Interface mutations in a minibinder designed against a bacterial carrier domain-containing protein

Target, a bacterial carrier domain-containing protein: MMTDLTPAADAEARILEWLLARNPELQAIPDDMDLIESRVIDSLDFMEFVFLLEEVTGRSNLLDGVSVDAFRSLAAIRSTFLAG

Starting minibinder, 93 residues: SPLENMTPAESRAWALRNVNRYIKLAEYALGFYPSDEHAGTFAEILGYLEEYRRTGDVRVLEGARDRLRELAKKYPLFGLLERKVNKLIRQLN

The predicted pose of the binder on its target:
């Protein structure tokens, strides 16, 4: 059933859609790809990306107590922000 | 809505929480992209936010908003930030 996605899976789908829309040359983003070093998220995107994460998670204090490395990969984002 | 009826003290606390959030975002951006062509711009915005944190002076936020509005003519991110800062100003006034 396509409508049985969990809230976490729905949030991740929105994140992937946003990343791919800004990187039309990519067909997929590997879980361990460094999104910062690869410039999949560039300097002008970073703050907007965090605002997207706040929206999809419903959190407004996303940065409290979180390592900067939490934003570096889909695996890190999932375990830090979406596992909950 | 409880959020629409903040006291002045609640409004100041809310504004400060958001300013601290935006300071962290600017600091992360500078740390991730230290040689970026926009690093000077992020540092300038950070300077406004830090001054507001130090003084509580809404005129500092008005300065930041005006600068962001100018920057938004070329880069949509700064339009988003301008709208967020303007919301703080409206809540404080």
């Amino acid at each position: 059933m396509m409508t049985d996605l969990t809230p976490a899976a729905d949030a991740e789908a929105r994140i992937l859609e946003w990343l791919l829309a800004r990187n039309p040359e990519l067909q997929a983003i590997p879980d361990d790809m460094d999104l910062i070093e690869s410039r999949v998220i560039d300097s002008l995107d970073f703050m907007e990306f965090v605002f997207l994460l706040e929206e999809v998670t419903g959190r407004s204090n996303l940065l409290d107590g979180v390592s900067v490395d939490a934003f570096r990969s889909l695996a890190a984002i999932r375990s830090t922000f979406l596992a909950g | 809505s409880p959020l629409e009826n903040m006291t002045p003290a609640e409004s100041r606390a809310w504004a400060l929480r958001n300013v601290n959030r935006y300071i962290k975002l600017a600091e992360y951006a500078l740390g991730f992209y230290p040689s970026d062509e926009h690093a000077g711009t992020f540092a300038e915005i950070l300077g406004y936010l830090e001054e507001y944190r130090r003084t509580g002076d809404v005129r500092v936020l008005e300065g930041a908003r005006d600068r962001l509005r100018e920057l938004a003519k070329k880069y949509p991110l700064f339009g988003l930030l301008e709208r967020k800062v303007n919301k703080l100003i409206r809540q404080l006034n």

The target site comprised a hydrophobic helical surface (Ile36, Leu44, Phe46, Met47, Val50, Phe51, Val68 and Phe71), together with Ser43, the acidic Glu48 and Glu54, and loop segments at Arg39–Asp42 and Asn61–Ser67. The binder faced it with helices 1, 2 and 4 and adjoining loops. All structures and changes in binding were computed, and none was confirmed by measurement. Every mutation was made in the binder, and each variant was compared with the parent sequence, meaning the best design up to that point.

1. Tyr22Leu and Phe42Tyr altered residues that lay against target Phe51 and target Ser43 and Met47, respectively. The binding prediction for the pair was a loss. Leu22 made no persistent contact, while Tyr42 kept its packing and hydrogen-bonded to the backbone of target Ser43 and Leu44. Either the lost aromatic contact or the cost of burying a hydroxyl may have been responsible.

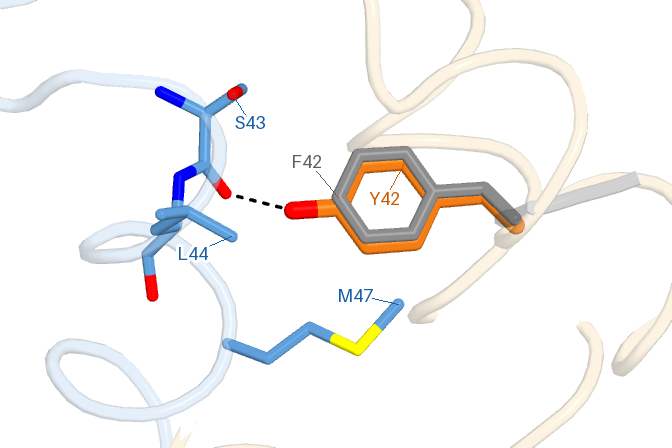
Phe42Tyr beside target Ser43, Leu44 and Met47, with the old side chain gray, the new one orange and target residues blue. In every panel, a dashed line is a polar contact in that particular model; the text goes by what most predictions agree on, which may be fewer bonds.

2. Arg21Ala and Phe32Asn changed two helix 1 residues: the arginine formed a salt bridge with target Glu54, and the phenylalanine covered target Ile36, Phe46, Val68, Phe71 and Arg72. Predicted binding deteriorated sharply. Ala21 only grazed target Leu63, and Asn32 touched target Ile36 and hydrogen-bonded to Arg72. An amide probably suited this hydrophobic patch poorly, although the mutations were not separated.

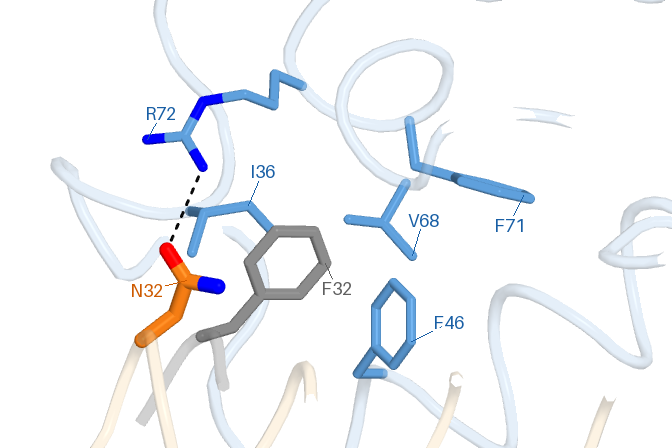
Phe32Asn with target Ile36, Phe46, Val68, Phe71 and Arg72.

3. Arg21Asn and Phe32Leu were combined with Lys24Arg and Tyr33Phe. Lys24 had touched target Leu63 and paired with Asp64, while loop residue Tyr33 hydrogen-bonded to the backbone of target Ile41 and Asp42. Next to the parent sequence, this variant was predicted to bind worse. Asn21 gained a hydrogen bond to target Asn61, but the salt bridges from positions 21 and 24 and the tyrosine's hydrogen bonds disappeared, and Leu32 reached less of the patch. Any of these losses could have contributed.

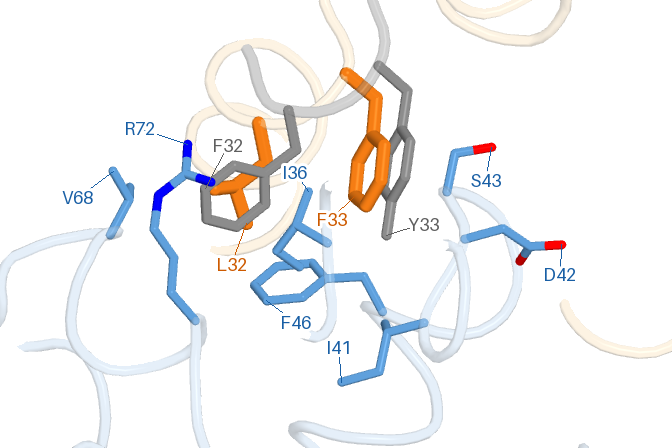
Tyr33Phe and Phe32Leu with target Ile36, Ile41, Asp42, Phe46 and Val68.

4. Leu80Gly removed a helix 4 side chain that rested on target Glu48 and Phe51. The parent sequence was expected to remain the better binder. Gly80 offered only a backbone hydrogen bond to target Glu48, which apparently did not repay the lost packing in this background.

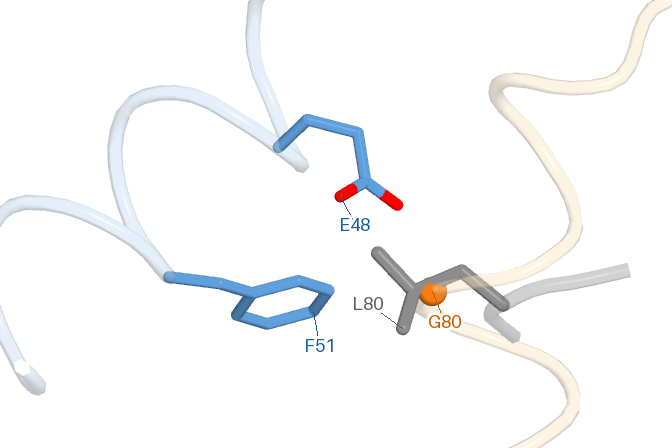
Leu80Gly with target Glu48 and Phe51.

5. Phe42Gln replaced the helix 2 ring lying against target Ser43 and Met47. The computed result was a loss of binding. Gln42 hydrogen-bonded to the backbone of target Ser43, but neither it nor binder Leu81 packed against target Met47. Nonpolar contact seemed more valuable here than an added hydrogen bond.

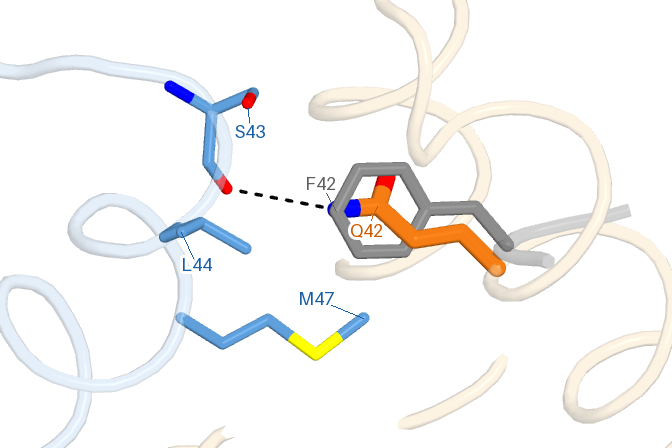
Phe42Gln with target Ser43, Leu44 and Met47.

6. Ala29Ile enlarged a helix 1 residue that scarcely reached target Phe46 and Met47. Predicted binding held about steady, and the parent sequence was kept. Ile29 packed against target Ser43 and Phe46, but binder Tyr22 and Leu81 lost target Phe51, and binder Phe42 traded target Met47 for Leu44. The gains and losses may have cancelled.

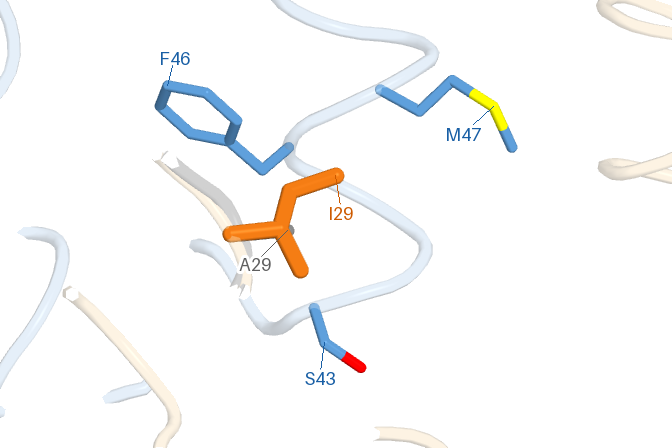
Ala29Ile with target Ser43, Phe46 and Met47.

7. Lys24Arg and Tyr33Phe were joined by Thr41Ile, at a position without persistent contact, and Lys84His, at one touching target Phe51. Relative to the parent sequence, modelled binding was far worse. Arg24 exchanged the salt bridge for a hydrogen bond to the backbone of target Leu63, Phe33 lacked the tyrosine's hydrogen bonds, and contacts at binder positions 41 and 84 were unchanged. The contacts did not fully explain so large a drop.

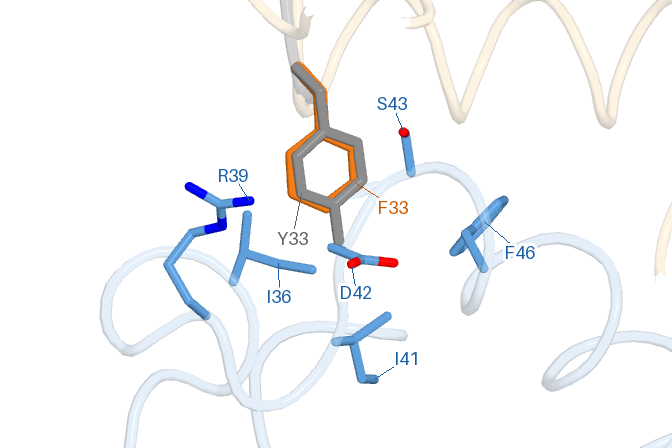
Tyr33Phe with target Ile36, Arg39, Ile41, Asp42, Ser43 and Phe46.

8. Arg21Gln substituted a neutral amide for the salt-bridge partner of target Glu54. The variant was predicted roughly to match the parent sequence and was not retained. Gln21 lay against target Asn61 and Leu63, hydrogen-bonding to Asp64 and the Leu63 backbone. These loop contacts plausibly compensated for the salt bridge.

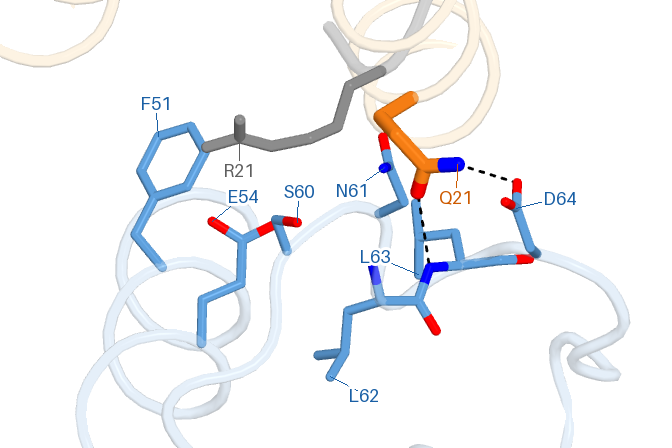
Arg21Gln with target Glu54, Asn61, Leu63 and Asp64.

9. Leu25Trp, on helix 1, was paired with Phe42Tyr. Leu25 had nestled among target Met47, Val50, Phe51 and Leu63. The prediction was a large loss of binding. Trp25 touched only target Phe46 and Met47, Tyr42 engaged only target Ser43, and binder Tyr33 and Asp36 lost target Arg39. The indole may have been too bulky, though the tyrosine could also have contributed.

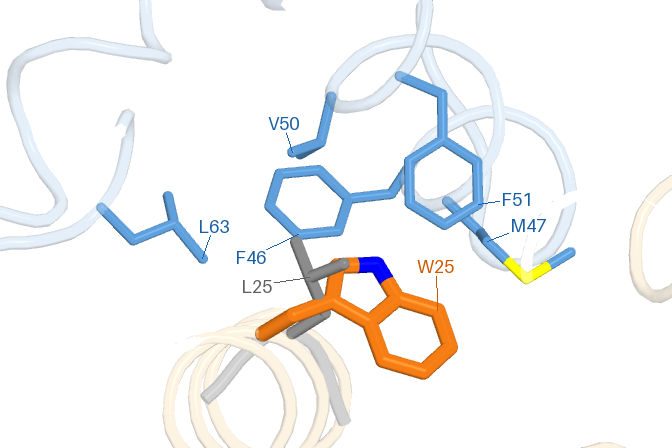
Leu25Trp with target Phe46, Met47, Val50, Phe51 and Leu63.

10. Tyr28Phe and Lys84Gln were made together. Tyr28, on helix 1, had contacted target Phe46, Leu63, Val68 and Phe71 and hydrogen-bonded to the Val66 backbone; binder Lys84 lay on target Phe51. Computed binding weakened. Both replacements kept their packing, but the hydrogen bond vanished and binder Leu81 lost target Phe51. This suggested, without isolating it, a role for the hydroxyl.

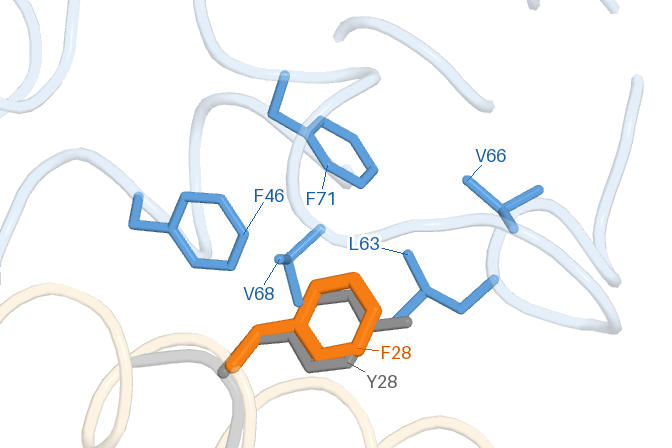
Tyr28Phe with target Phe46, Leu63, Val66, Val68 and Phe71.

11. Ala29Ile was combined with Tyr33Phe. The alanine had made only marginal contact, whereas the hydrogen-bonded tyrosine lay against target Ile36, Arg39, Asp42 and Ser43. The variant was predicted to bind better and became the parent sequence. Ile29 contacted target Ser43, Phe46 and Met47, and Phe33 contacted target Ile36, Ile41, Asp42, Ser43 and Phe46. Since Ala29Ile alone had been neutral, the phenylalanine appeared to help in its presence, perhaps through joint packing around target Phe46.

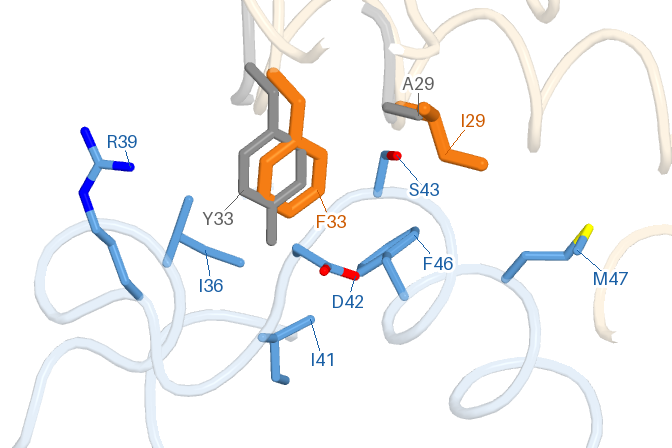
Tyr33Phe and Ala29Ile with target Ile36, Ile41, Ser43, Phe46 and Met47.

12. Leu25Asp, Phe42His, Leu77Val and Leu80Ile changed residues that together covered target Ser43, Leu44, Phe46, Met47, Glu48, Val50 and Phe51. The parent sequence was predicted to be much the better binder. Asp25 touched target Leu63 and sat near the like-charged Glu54, His42 engaged only target Ser43, Val77 broadened its contacts, and Ile80 kept target Phe51. Polar groups at binder positions 25 and 42 were the likeliest cause.

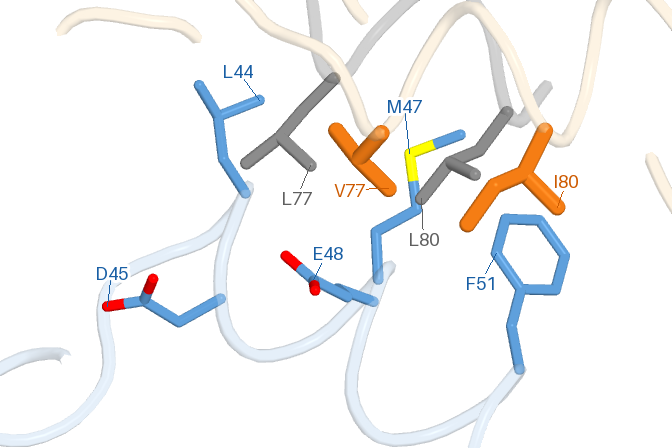
Leu77Val and Leu80Ile with target Leu44, Met47, Glu48 and Phe51.

13. Phe32Asn, now alone, replaced a ring contacting target Ile36, Phe46, Val68 and Phe71. The binding prediction was a loss. Asn32 kept only target Val68, and binder Ile29 and Phe33 each shed contacts. A polar amide beside this nonpolar patch probably disturbed the neighbouring packing.

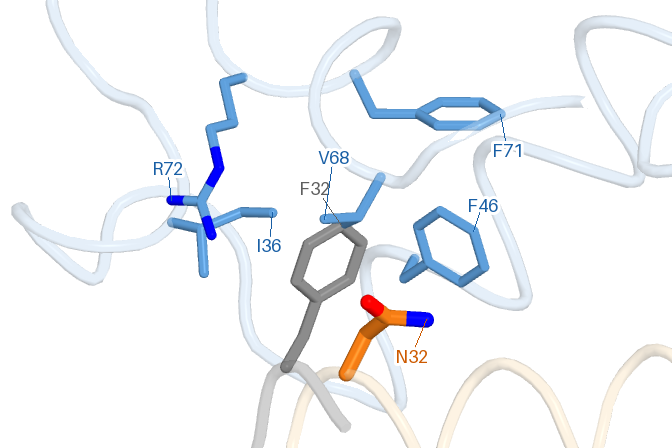
Phe32Asn with target Ile36, Phe46, Val68 and Phe71.

14. Arg21Gln was made in the current parent sequence, where the arginine touched and hydrogen-bonded to target Ser60 instead of pairing with Glu54. Predicted binding improved, and the mutation was carried forward. Gln21 made the contacts seen in variant 8 plus a hydrogen bond to the backbone of target Leu62, while binder Lys84 paired with target Glu54. The outcome may have differed from variant 8 because no salt bridge was sacrificed.

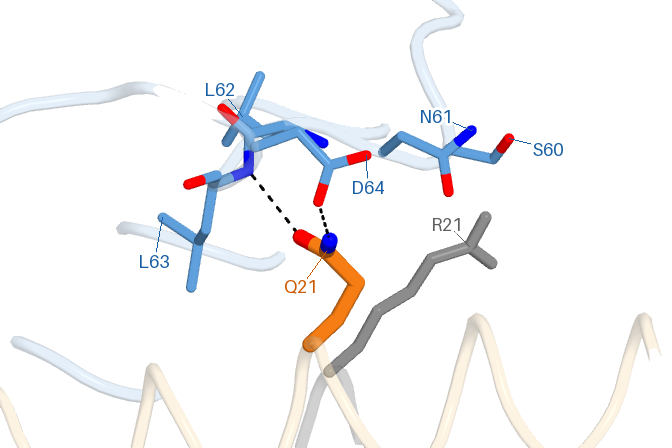
Arg21Gln with target Ser60, Asn61, Leu62, Leu63 and Asp64.

15. Phe33Arg replaced the ring lying against target Ile36, Ile41, Asp42, Ser43 and Phe46. Next to the parent sequence, the variant was predicted to bind worse. Arg33 formed a salt bridge with target Asp42 and a hydrogen bond to the Ile36 backbone, but approached the positive target Arg39 and lost Ile41, Ser43 and Phe46. Repulsion and reduced packing probably outweighed the new bonds.

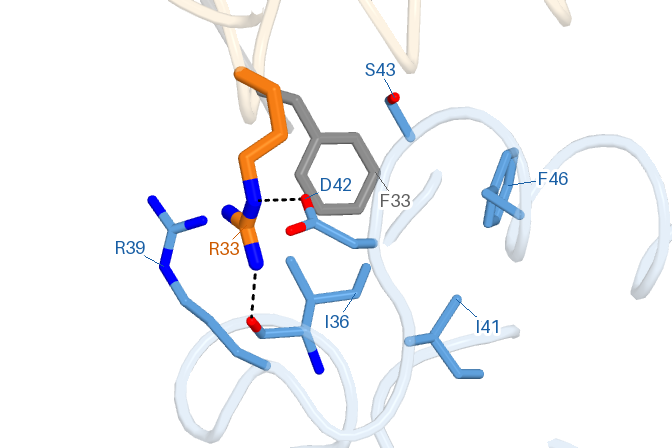
Phe33Arg with target Ile36, Arg39, Ile41, Asp42 and Phe46.

16. Phe32Ala and Phe33Tyr altered rings that shared target Ile36 and Phe46, while Leu77Ala and Leu80Gly shortened residues spanning target Leu44, Glu48 and Phe51. The variant was predicted to outperform the parent sequence and replaced it. Tyr33 kept the ring's contacts, added target Arg39 and hydrogen-bonded to the Ile41 backbone. Ala77 still touched target Leu44 and Glu48, whereas binder Ala32 and Gly80 made only glancing contact. Smaller side chains may have let their neighbours settle, but no mutation could be credited individually, and Leu80Gly alone had been unfavorable.

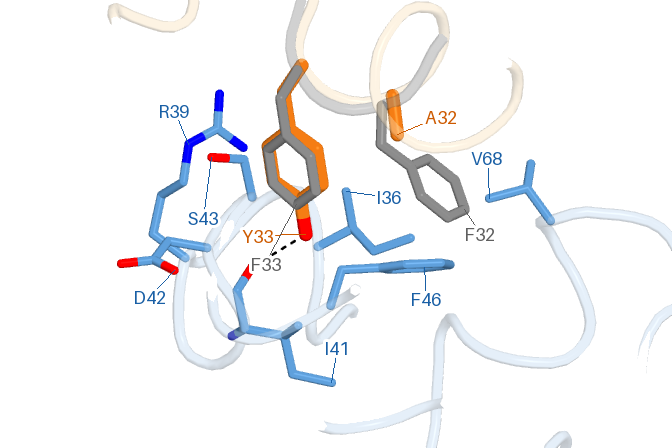
Phe33Tyr and Phe32Ala with target Ile36, Arg39, Ile41, Phe46 and Val68.

17. Arg17Leu, Asp36Ile, Phe78Val and Leu81Ala were combined. Arg17 had grazed target Asn61 and Asp64, loop residue Asp36 hydrogen-bonded to target Ser43, and the helix 4 pair covered target Leu44, Met47 and Phe51. The computed result was a large loss of binding. Leu17 remained peripheral, binder Ile36 lacked the hydrogen bond, and Val78 and Ala81 kept their partners. The missing bond and thinner hydrophobic packing were both plausible causes.

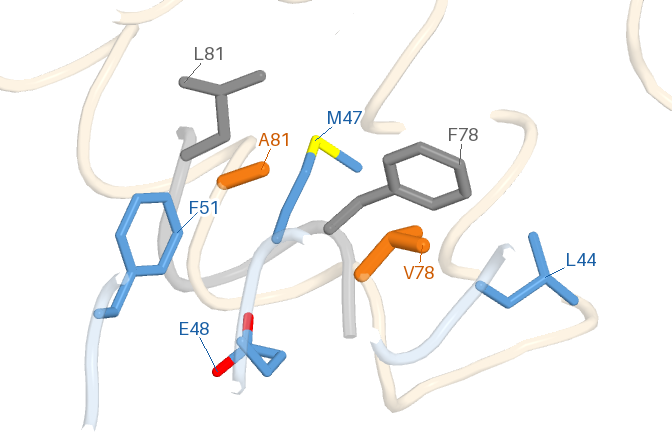
Leu81Ala and Phe78Val with target Leu44, Met47, Glu48 and Phe51.

18. Lys24Ile and Tyr28Val replaced the polar partners of target Asp64 and Val66, while Ala77Trp and Leu81Phe enlarged residues facing target Leu44, Met47, Glu48 and Phe51. Predicted binding deteriorated greatly. Both polar links disappeared, and binder Ile29 and Tyr33 lost some packing, although Trp77 hydrogen-bonded to target Asp45 and Phe81 kept its partners. Weaker anchoring of helix 1, or crowding at helix 4, may have been responsible.

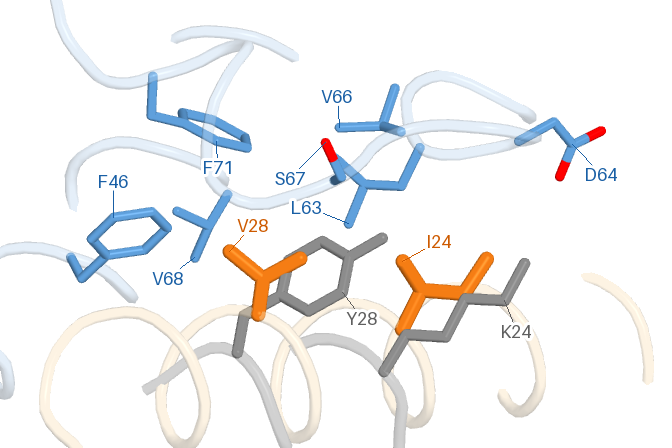
Tyr28Val and Lys24Ile with target Phe46, Leu63, Asp64, Val66 and Phe71.

19. Lys84Arg changed a helix 4 residue that lay on target Phe51 and paired with Glu54. The variant was predicted to bind about as well as the parent sequence, which was kept. Arg84 reproduced both interactions, suggesting that either long, positive side chain could serve.

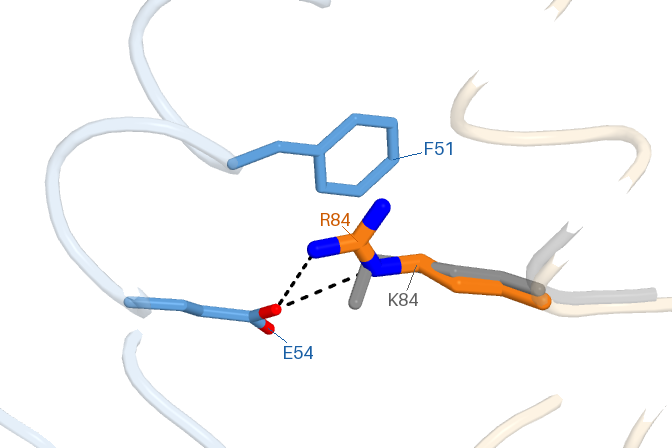
Lys84Arg with target Phe51 and Glu54.

The best design was variant 16, which had a confidently modelled interface and was predicted to bind far better than the starting sequence. It carried Arg21Gln, Ala29Ile, Phe32Ala, Leu77Ala and Leu80Gly, with position 33 restored to tyrosine.

Final sequence: SPLENMTPAESRAWALRNVNQYIKLAEYILGAYPSDEHAGTFAEILGYLEEYRRTGDVRVLEGARDRLRELAKKYPAFGGLERKVNKLIRQLN

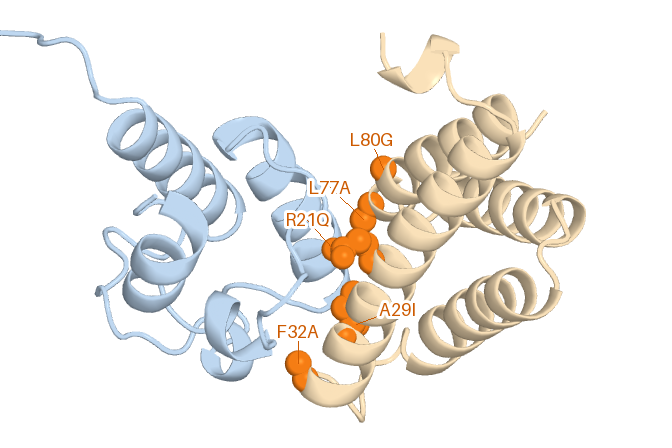
The final complex, with the target pale blue, the binder pale orange and side chains that differ from the start shown as orange spheres.

Overall, the predictions favored a hydrophobic binder face over target Leu44, Phe46, Met47 and Phe51. Binder Leu25, Ile29 and Leu81 supplied aliphatic packing, and Tyr28, Phe42, Phe78 and either Phe or Tyr at position 33 supplied aromatic rings. At the rim they favored polar partners: Gln21 for the target Asn61–Asp64 loop, Lys24 for target Asp64, the Tyr28 hydroxyl for the target Val66 backbone, Asp36 for target Ser43, and Lys or Arg at position 84 for target Glu54. Support for binder positions 24, 25, 28, 36, 78 and 81 came only from combined mutations.

The predictions disfavored Asn at binder position 32, Arg at 33 and Gln at 42, along with variants bearing Asp or Trp at 25 or other polar groups at 42. Small residues at 32, 77 and 80 were favored as a set alongside Tyr33, but glycine at 80 was disfavored alone. New hydrogen bonds or salt bridges were generally not predicted to repay lost packing at the hydrophobic centre of the site.